Target, a radical SAM protein: MLIKGVTDEDFVNYRVPSMFIATNECTFKCDHDAGEAVCQNSSLPKMKTYNVKIDDLVKRYLSNDITHAVVFGGLEPFDQYIDIYDFISVLRYQYECLDPVVIYTGYNKNEIDGKISFMASMPNIIVKFGRFIPGHEKHFDEVLGVNLASDNQYAEQIS

Starting minibinder, 89 residues: MSEKIRELYEELLEYYPDLEEDEEFRYEADMFLEALQDDGDKEEAIFALMQMIRIIHDLSESGEHPDFELSEEQLRLIREIVREIRRMQ

The target site comprised loop residues Glu9, Phe11 to Pro17 and Asp65 to His68, together with strand residues Phe140 and Gly145 to Asn147. The binder faced it with helices 3 and 4. All structures and binding outcomes described here were computational predictions, and none came from an assay. Each mutant was made from the best design at that point, termed the parent sequence.

## Mutant 1

Mutating binder phenylalanine 47 to tyrosine, in helix 3, gave a firmer predicted hold on the target. The ring kept target Arg15 but left Gly145. Elsewhere, binder Ile46 gained contact with target Pro17, and binder Arg54 with Phe140 and Val146, while binder Arg79 lost Ile66. The added hydroxyl formed no evident hydrogen bond, so the benefit may have come from helix 3 settling differently. Tyr47 was carried forward.

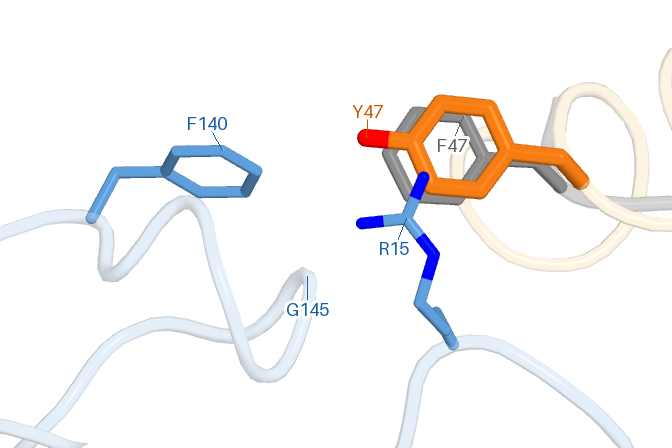
Phenylalanine 47 to tyrosine, with the old side chain gray, the new one orange, and target Arg15, Phe140 and Gly145 blue. These views use one predicted model apiece and draw its polar contacts as dashes; the discussion ignores those that don't recur across predictions.

## Mutant 2

With binder tyrosine 47 changed to tryptophan, the mutant was predicted to bind less strongly than the parent sequence. The indole kept target Arg15 and restored contact with Gly145. The contacts did not explain the decline, although the larger ring may have fitted less comfortably.

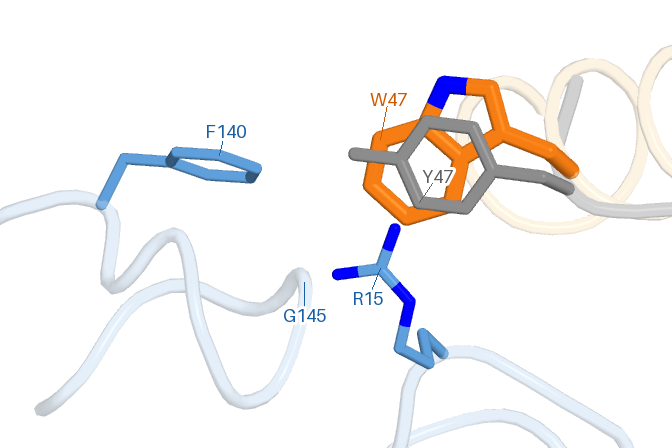
Tyrosine 47 to tryptophan, beside target Arg15, Phe140 and Gly145.

## Mutant 3

Changing binder arginine 54 to isoleucine, in helix 3, gave what was computed to be a far worse binder. Arginine had lain against target Phe140 and Val146; isoleucine reached only Val146, although binder Arg79 regained Ile66. A short, branched side chain without polar groups appeared poorly suited here.

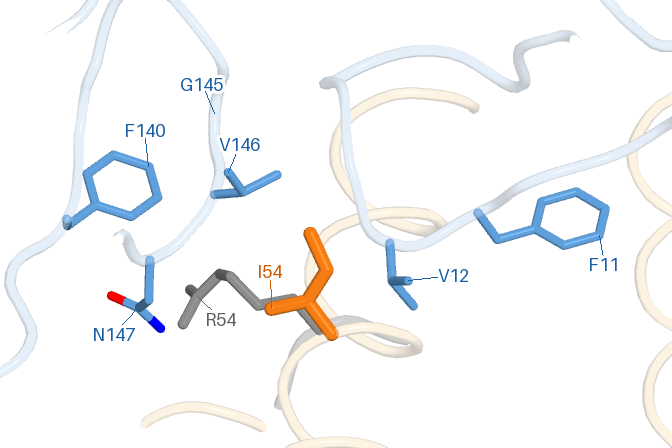
Arginine 54 to isoleucine, near target Val12, Phe140 and Val146.

## Mutant 4

The binder mutation arginine 83 to methionine, in helix 4, was expected to leave binding about as strong as in the parent sequence. Methionine gave up the salt bridge to target Asp65 but rested against both Asp65 and Ile66, suggesting that the charge pair was dispensable. Arg83 was retained.

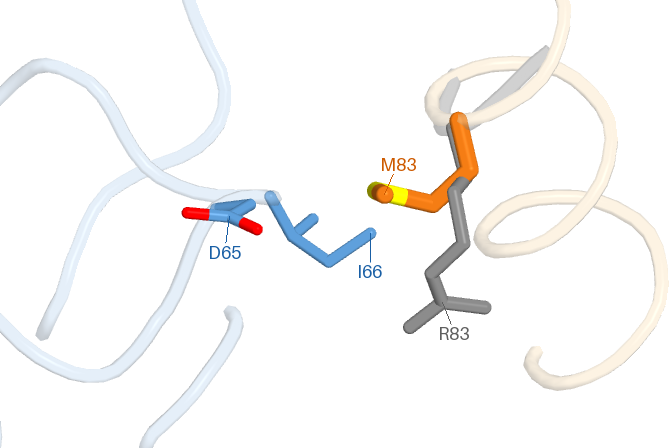
Arginine 83 to methionine, beside target Asp65 and Ile66.

## Mutant 5

Replacing binder aspartate 58 with arginine, in helix 3, made the predicted hold far looser. Aspartate had hydrogen-bonded to target Asn147, whereas the mutant could not be placed reliably on the target. A long, positive side chain near target Lys138 may have been unfavorable.

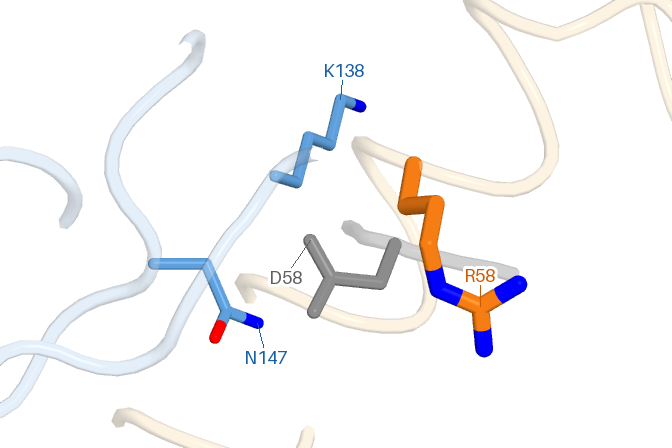
Aspartate 58 to arginine, near target Lys138 and Asn147.

## Mutant 6

With binder arginine 54 changed to phenylalanine, modelled binding was weaker than in the parent sequence. The ring kept target Val146 and traded Phe140 for Val12 and Asn147. Binder Gln51 also lost contact with Phe140, and binder Asp58 lost its hydrogen bond to Asn147. The new nonpolar packing apparently did not offset these losses.

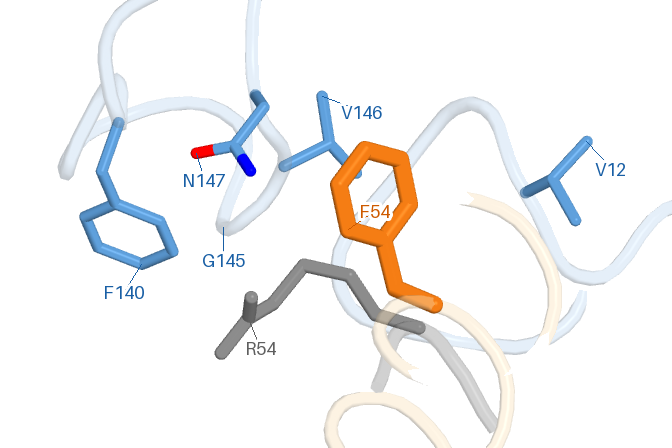
Arginine 54 to phenylalanine, among target Val12, Phe140, Val146 and Asn147.

## Mutant 7

Mutating binder arginine 83 to asparagine produced a much poorer predicted binder. Contact with target Ile66 remained, but the salt bridge to Asp65 disappeared. Because methionine had shed that bridge without penalty, asparagine's low helix propensity was a more plausible cause.

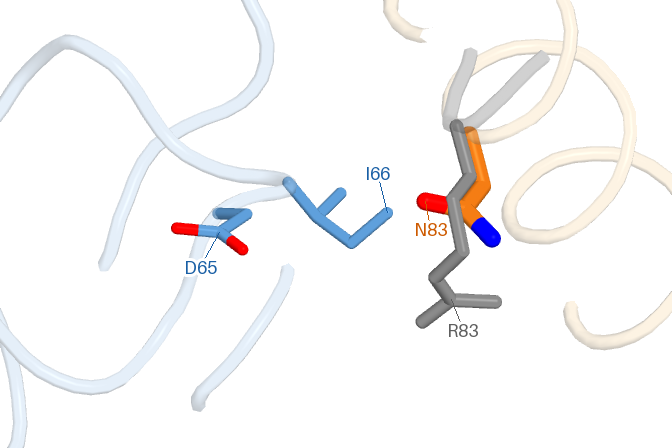
Arginine 83 to asparagine, beside target Asp65 and Ile66.

## Mutant 8

The binder mutant isoleucine 46 to valine, in helix 3, was expected to bind less tightly than the parent sequence. Both residues touched target Pro17, so the contacts offered no clear explanation. Valine, one carbon smaller, may have covered the proline ring less fully.

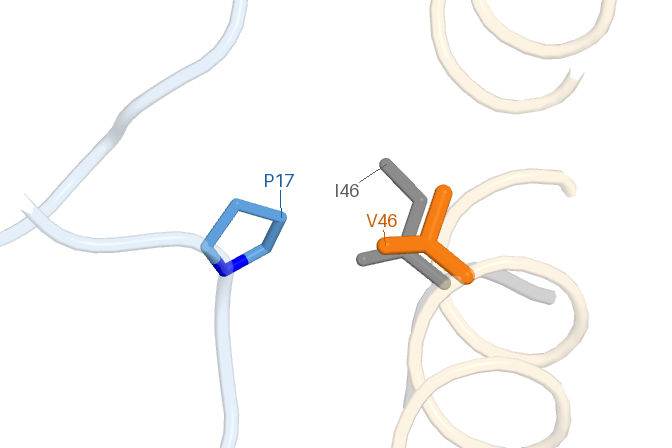
Isoleucine 46 to valine, against target Pro17.

## Mutant 9

Changing binder arginine 54 to histidine strengthened the computed hold on the target. Histidine left target Phe140, kept Val146, added Val12 and hydrogen-bonded to the backbone of Phe11, Tyr14 and Gly145. Its compact polar ring probably satisfied backbone groups that isoleucine and phenylalanine could not, linking the target's loop and strand. His54 entered the parent sequence.

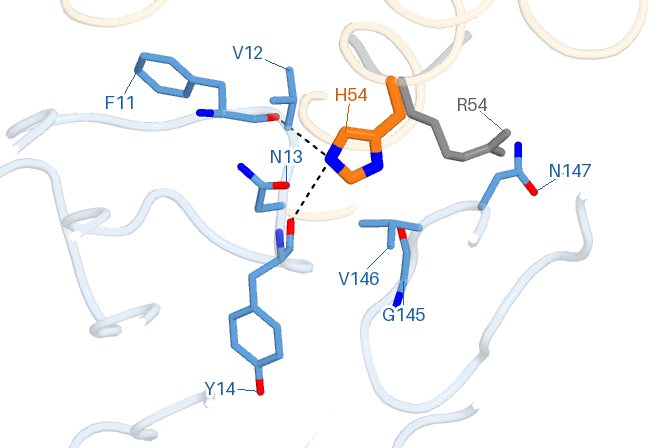
Arginine 54 to histidine, among target Phe11, Val12, Tyr14, Gly145 and Val146.

## Mutant 10

With binder glutamine 51 changed to arginine, in helix 3, the mutant was predicted to bind about as strongly as the parent sequence. Arginine preserved the hydrogen bond to the backbone of target Gly145 and added packing against Phe140. Either hydrogen-bond donor seemed adequate, and Gln51 was kept.

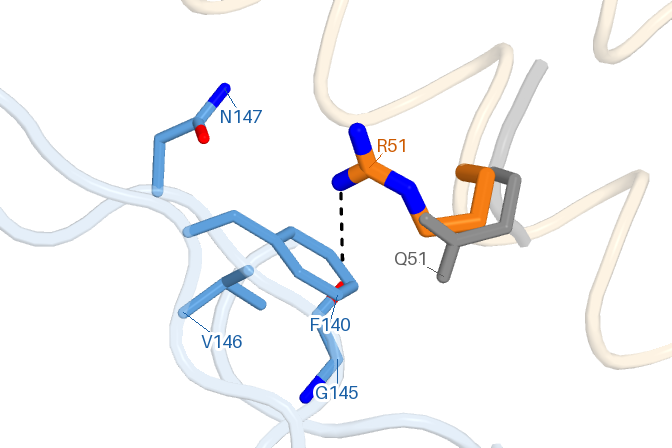
Glutamine 51 to arginine, near target Phe140 and Gly145.

## Mutant 11

Mutating binder methionine 50 to asparagine, in helix 3, yielded a far worse binder in the predictions. Methionine had nestled among target Phe11, Arg15, Val16 and Pro17. Asparagine still touched Arg15 and Val16 and hydrogen-bonded to the backbone of Phe11 and Tyr14, but it no longer packed against Phe11 or Pro17. Binder His54 also lost its bond to Tyr14. Polar contacts seemed a poor substitute for filling this largely hydrophobic pocket.

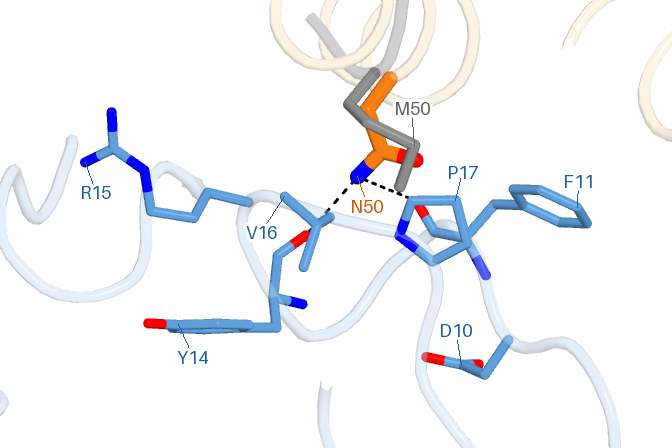
Methionine 50 to asparagine, among target Phe11, Tyr14, Arg15, Val16 and Pro17.

## Mutant 12

The binder mutant arginine 83 to alanine was expected to bind more tightly than the parent sequence. Alanine lost the salt bridge to target Asp65 and only grazed Ile66, while binder Ile53 lost contact with target Phe11. These losses could not explain the gain. Helix propensity offered one possible reading, being highest for alanine, somewhat lower for arginine and methionine, and low for asparagine. Ala83 was carried forward.

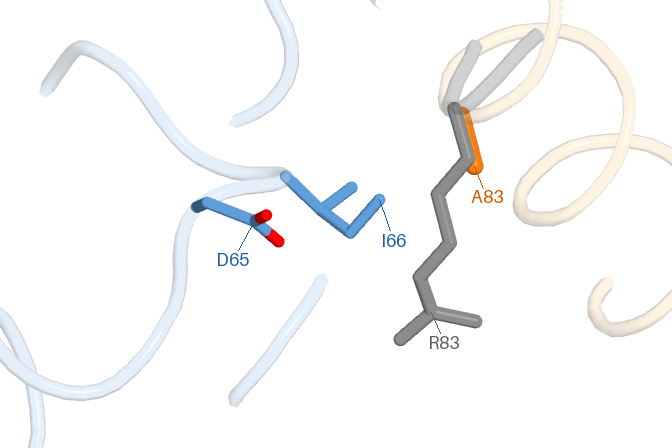
Arginine 83 to alanine, beside target Asp65 and Ile66.

## Mutant 13

Changing binder leucine 70 to methionine, in the loop between helices 3 and 4, left the predicted hold essentially unchanged. Leucine had only brushed target Val12, and methionine made no persistent contact, suggesting that little was at stake here. Leu70 was retained.

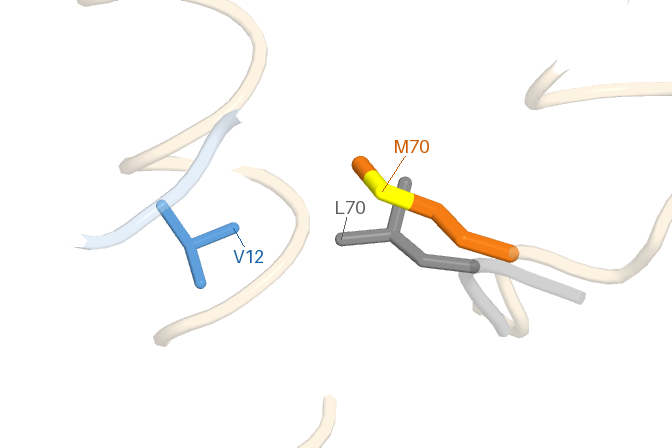
Leucine 70 to methionine, near target Val12.

## Mutant 14

With binder histidine 54 changed to phenylalanine, computed binding was far weaker than in the parent sequence. The new ring lay against target Val12, Val146 and Asn147, but the backbone hydrogen bonds to Phe11, Tyr14 and Gly145 were gone. Binder Ile53 regained Phe11, and binder Asp58 exchanged its bond to Asn147 for a salt bridge with target Lys138. The comparison suggested that histidine's ring nitrogens mattered more than aromatic packing alone.

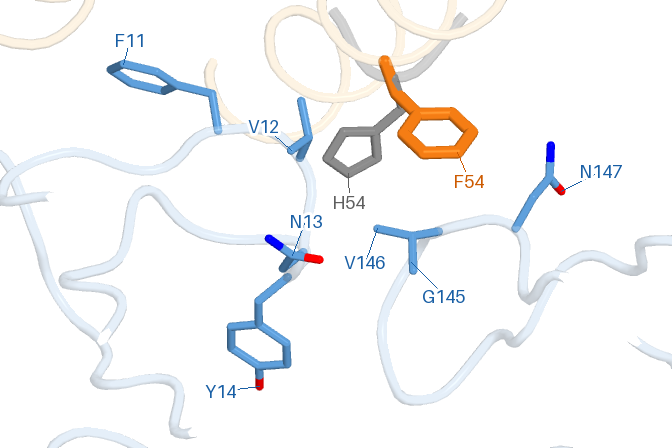
Histidine 54 to phenylalanine, among target Phe11, Val12, Tyr14 and Gly145 to Asn147.

## Mutant 15

Mutating binder methionine 50 to arginine gave a much worse predicted binder. No dependable binding arrangement emerged, so new contacts could not be assigned. As with asparagine, a polar group probably suited the pocket at target Phe11, Val16 and Pro17 poorly, and neighboring Arg15 may have repelled the added charge.

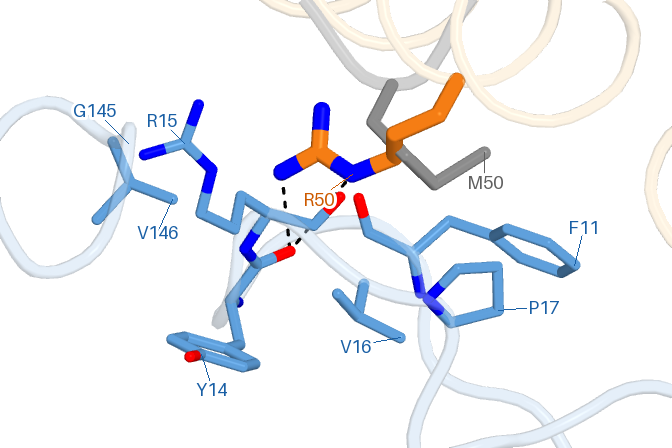
Methionine 50 to arginine, near target Phe11, Arg15, Val16 and Pro17.

## Mutant 16

The binder mutant leucine 70 to phenylalanine was expected to bind about as well as the parent sequence. Leucine's faint contact with target Val12 vanished, and the ring found no lasting partner, again suggesting a peripheral position. Leu70 was kept.

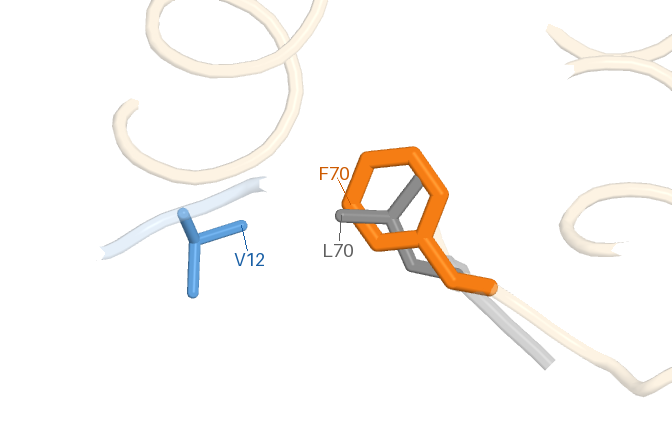
Leucine 70 to phenylalanine, near target Val12.

## Final design and target preferences

The best design overall was mutant 12: MSEKIRELYEELLEYYPDLEEDEEFRYEADMFLEALQDDGDKEEAIYALMQMIHIIHDLSESGEHPDFELSEEQLRLIREIVAEIRRMQ

It combined phenylalanine 47 to tyrosine, arginine 54 to histidine and arginine 83 to alanine. It was predicted to bind far better than the starting design, with a confidently modelled interface.

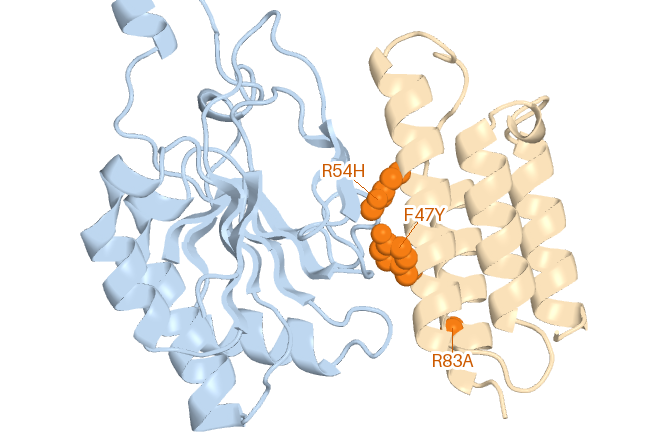
The final complex, with the target pale blue, the binder pale orange and side chains differing from the start as orange spheres.

In helix 3 of the binder, the predictions favored a hydrophobic methionine at position 50, filling the target's Phe11, Val16 and Pro17 pocket, and histidine at 54, bonding to the backbone of Phe11, Tyr14 and Gly145. They also favored isoleucine over valine at 46 against Pro17, tyrosine over phenylalanine or tryptophan at 47 against Arg15, and aspartate at 58 beside Asn147. Glutamine and arginine served about equally at 51 as donors to Gly145.

In helix 4, alanine was preferred at 83, where no salt bridge appeared necessary. Other binder contacts persisted but were not tested: Leu75 and Ile78 with target Phe11, Val82 with Pro17, Arg79 with Glu9, Arg86 with Asp65, Ile66 and His68, and, in helix 3, His57 with Val12. Loop position 70 was indifferent among the hydrophobic residues tried.

The predictions argued against polar or charged residues at binder position 50, purely nonpolar ones at 54, arginine at 58 and asparagine at 83.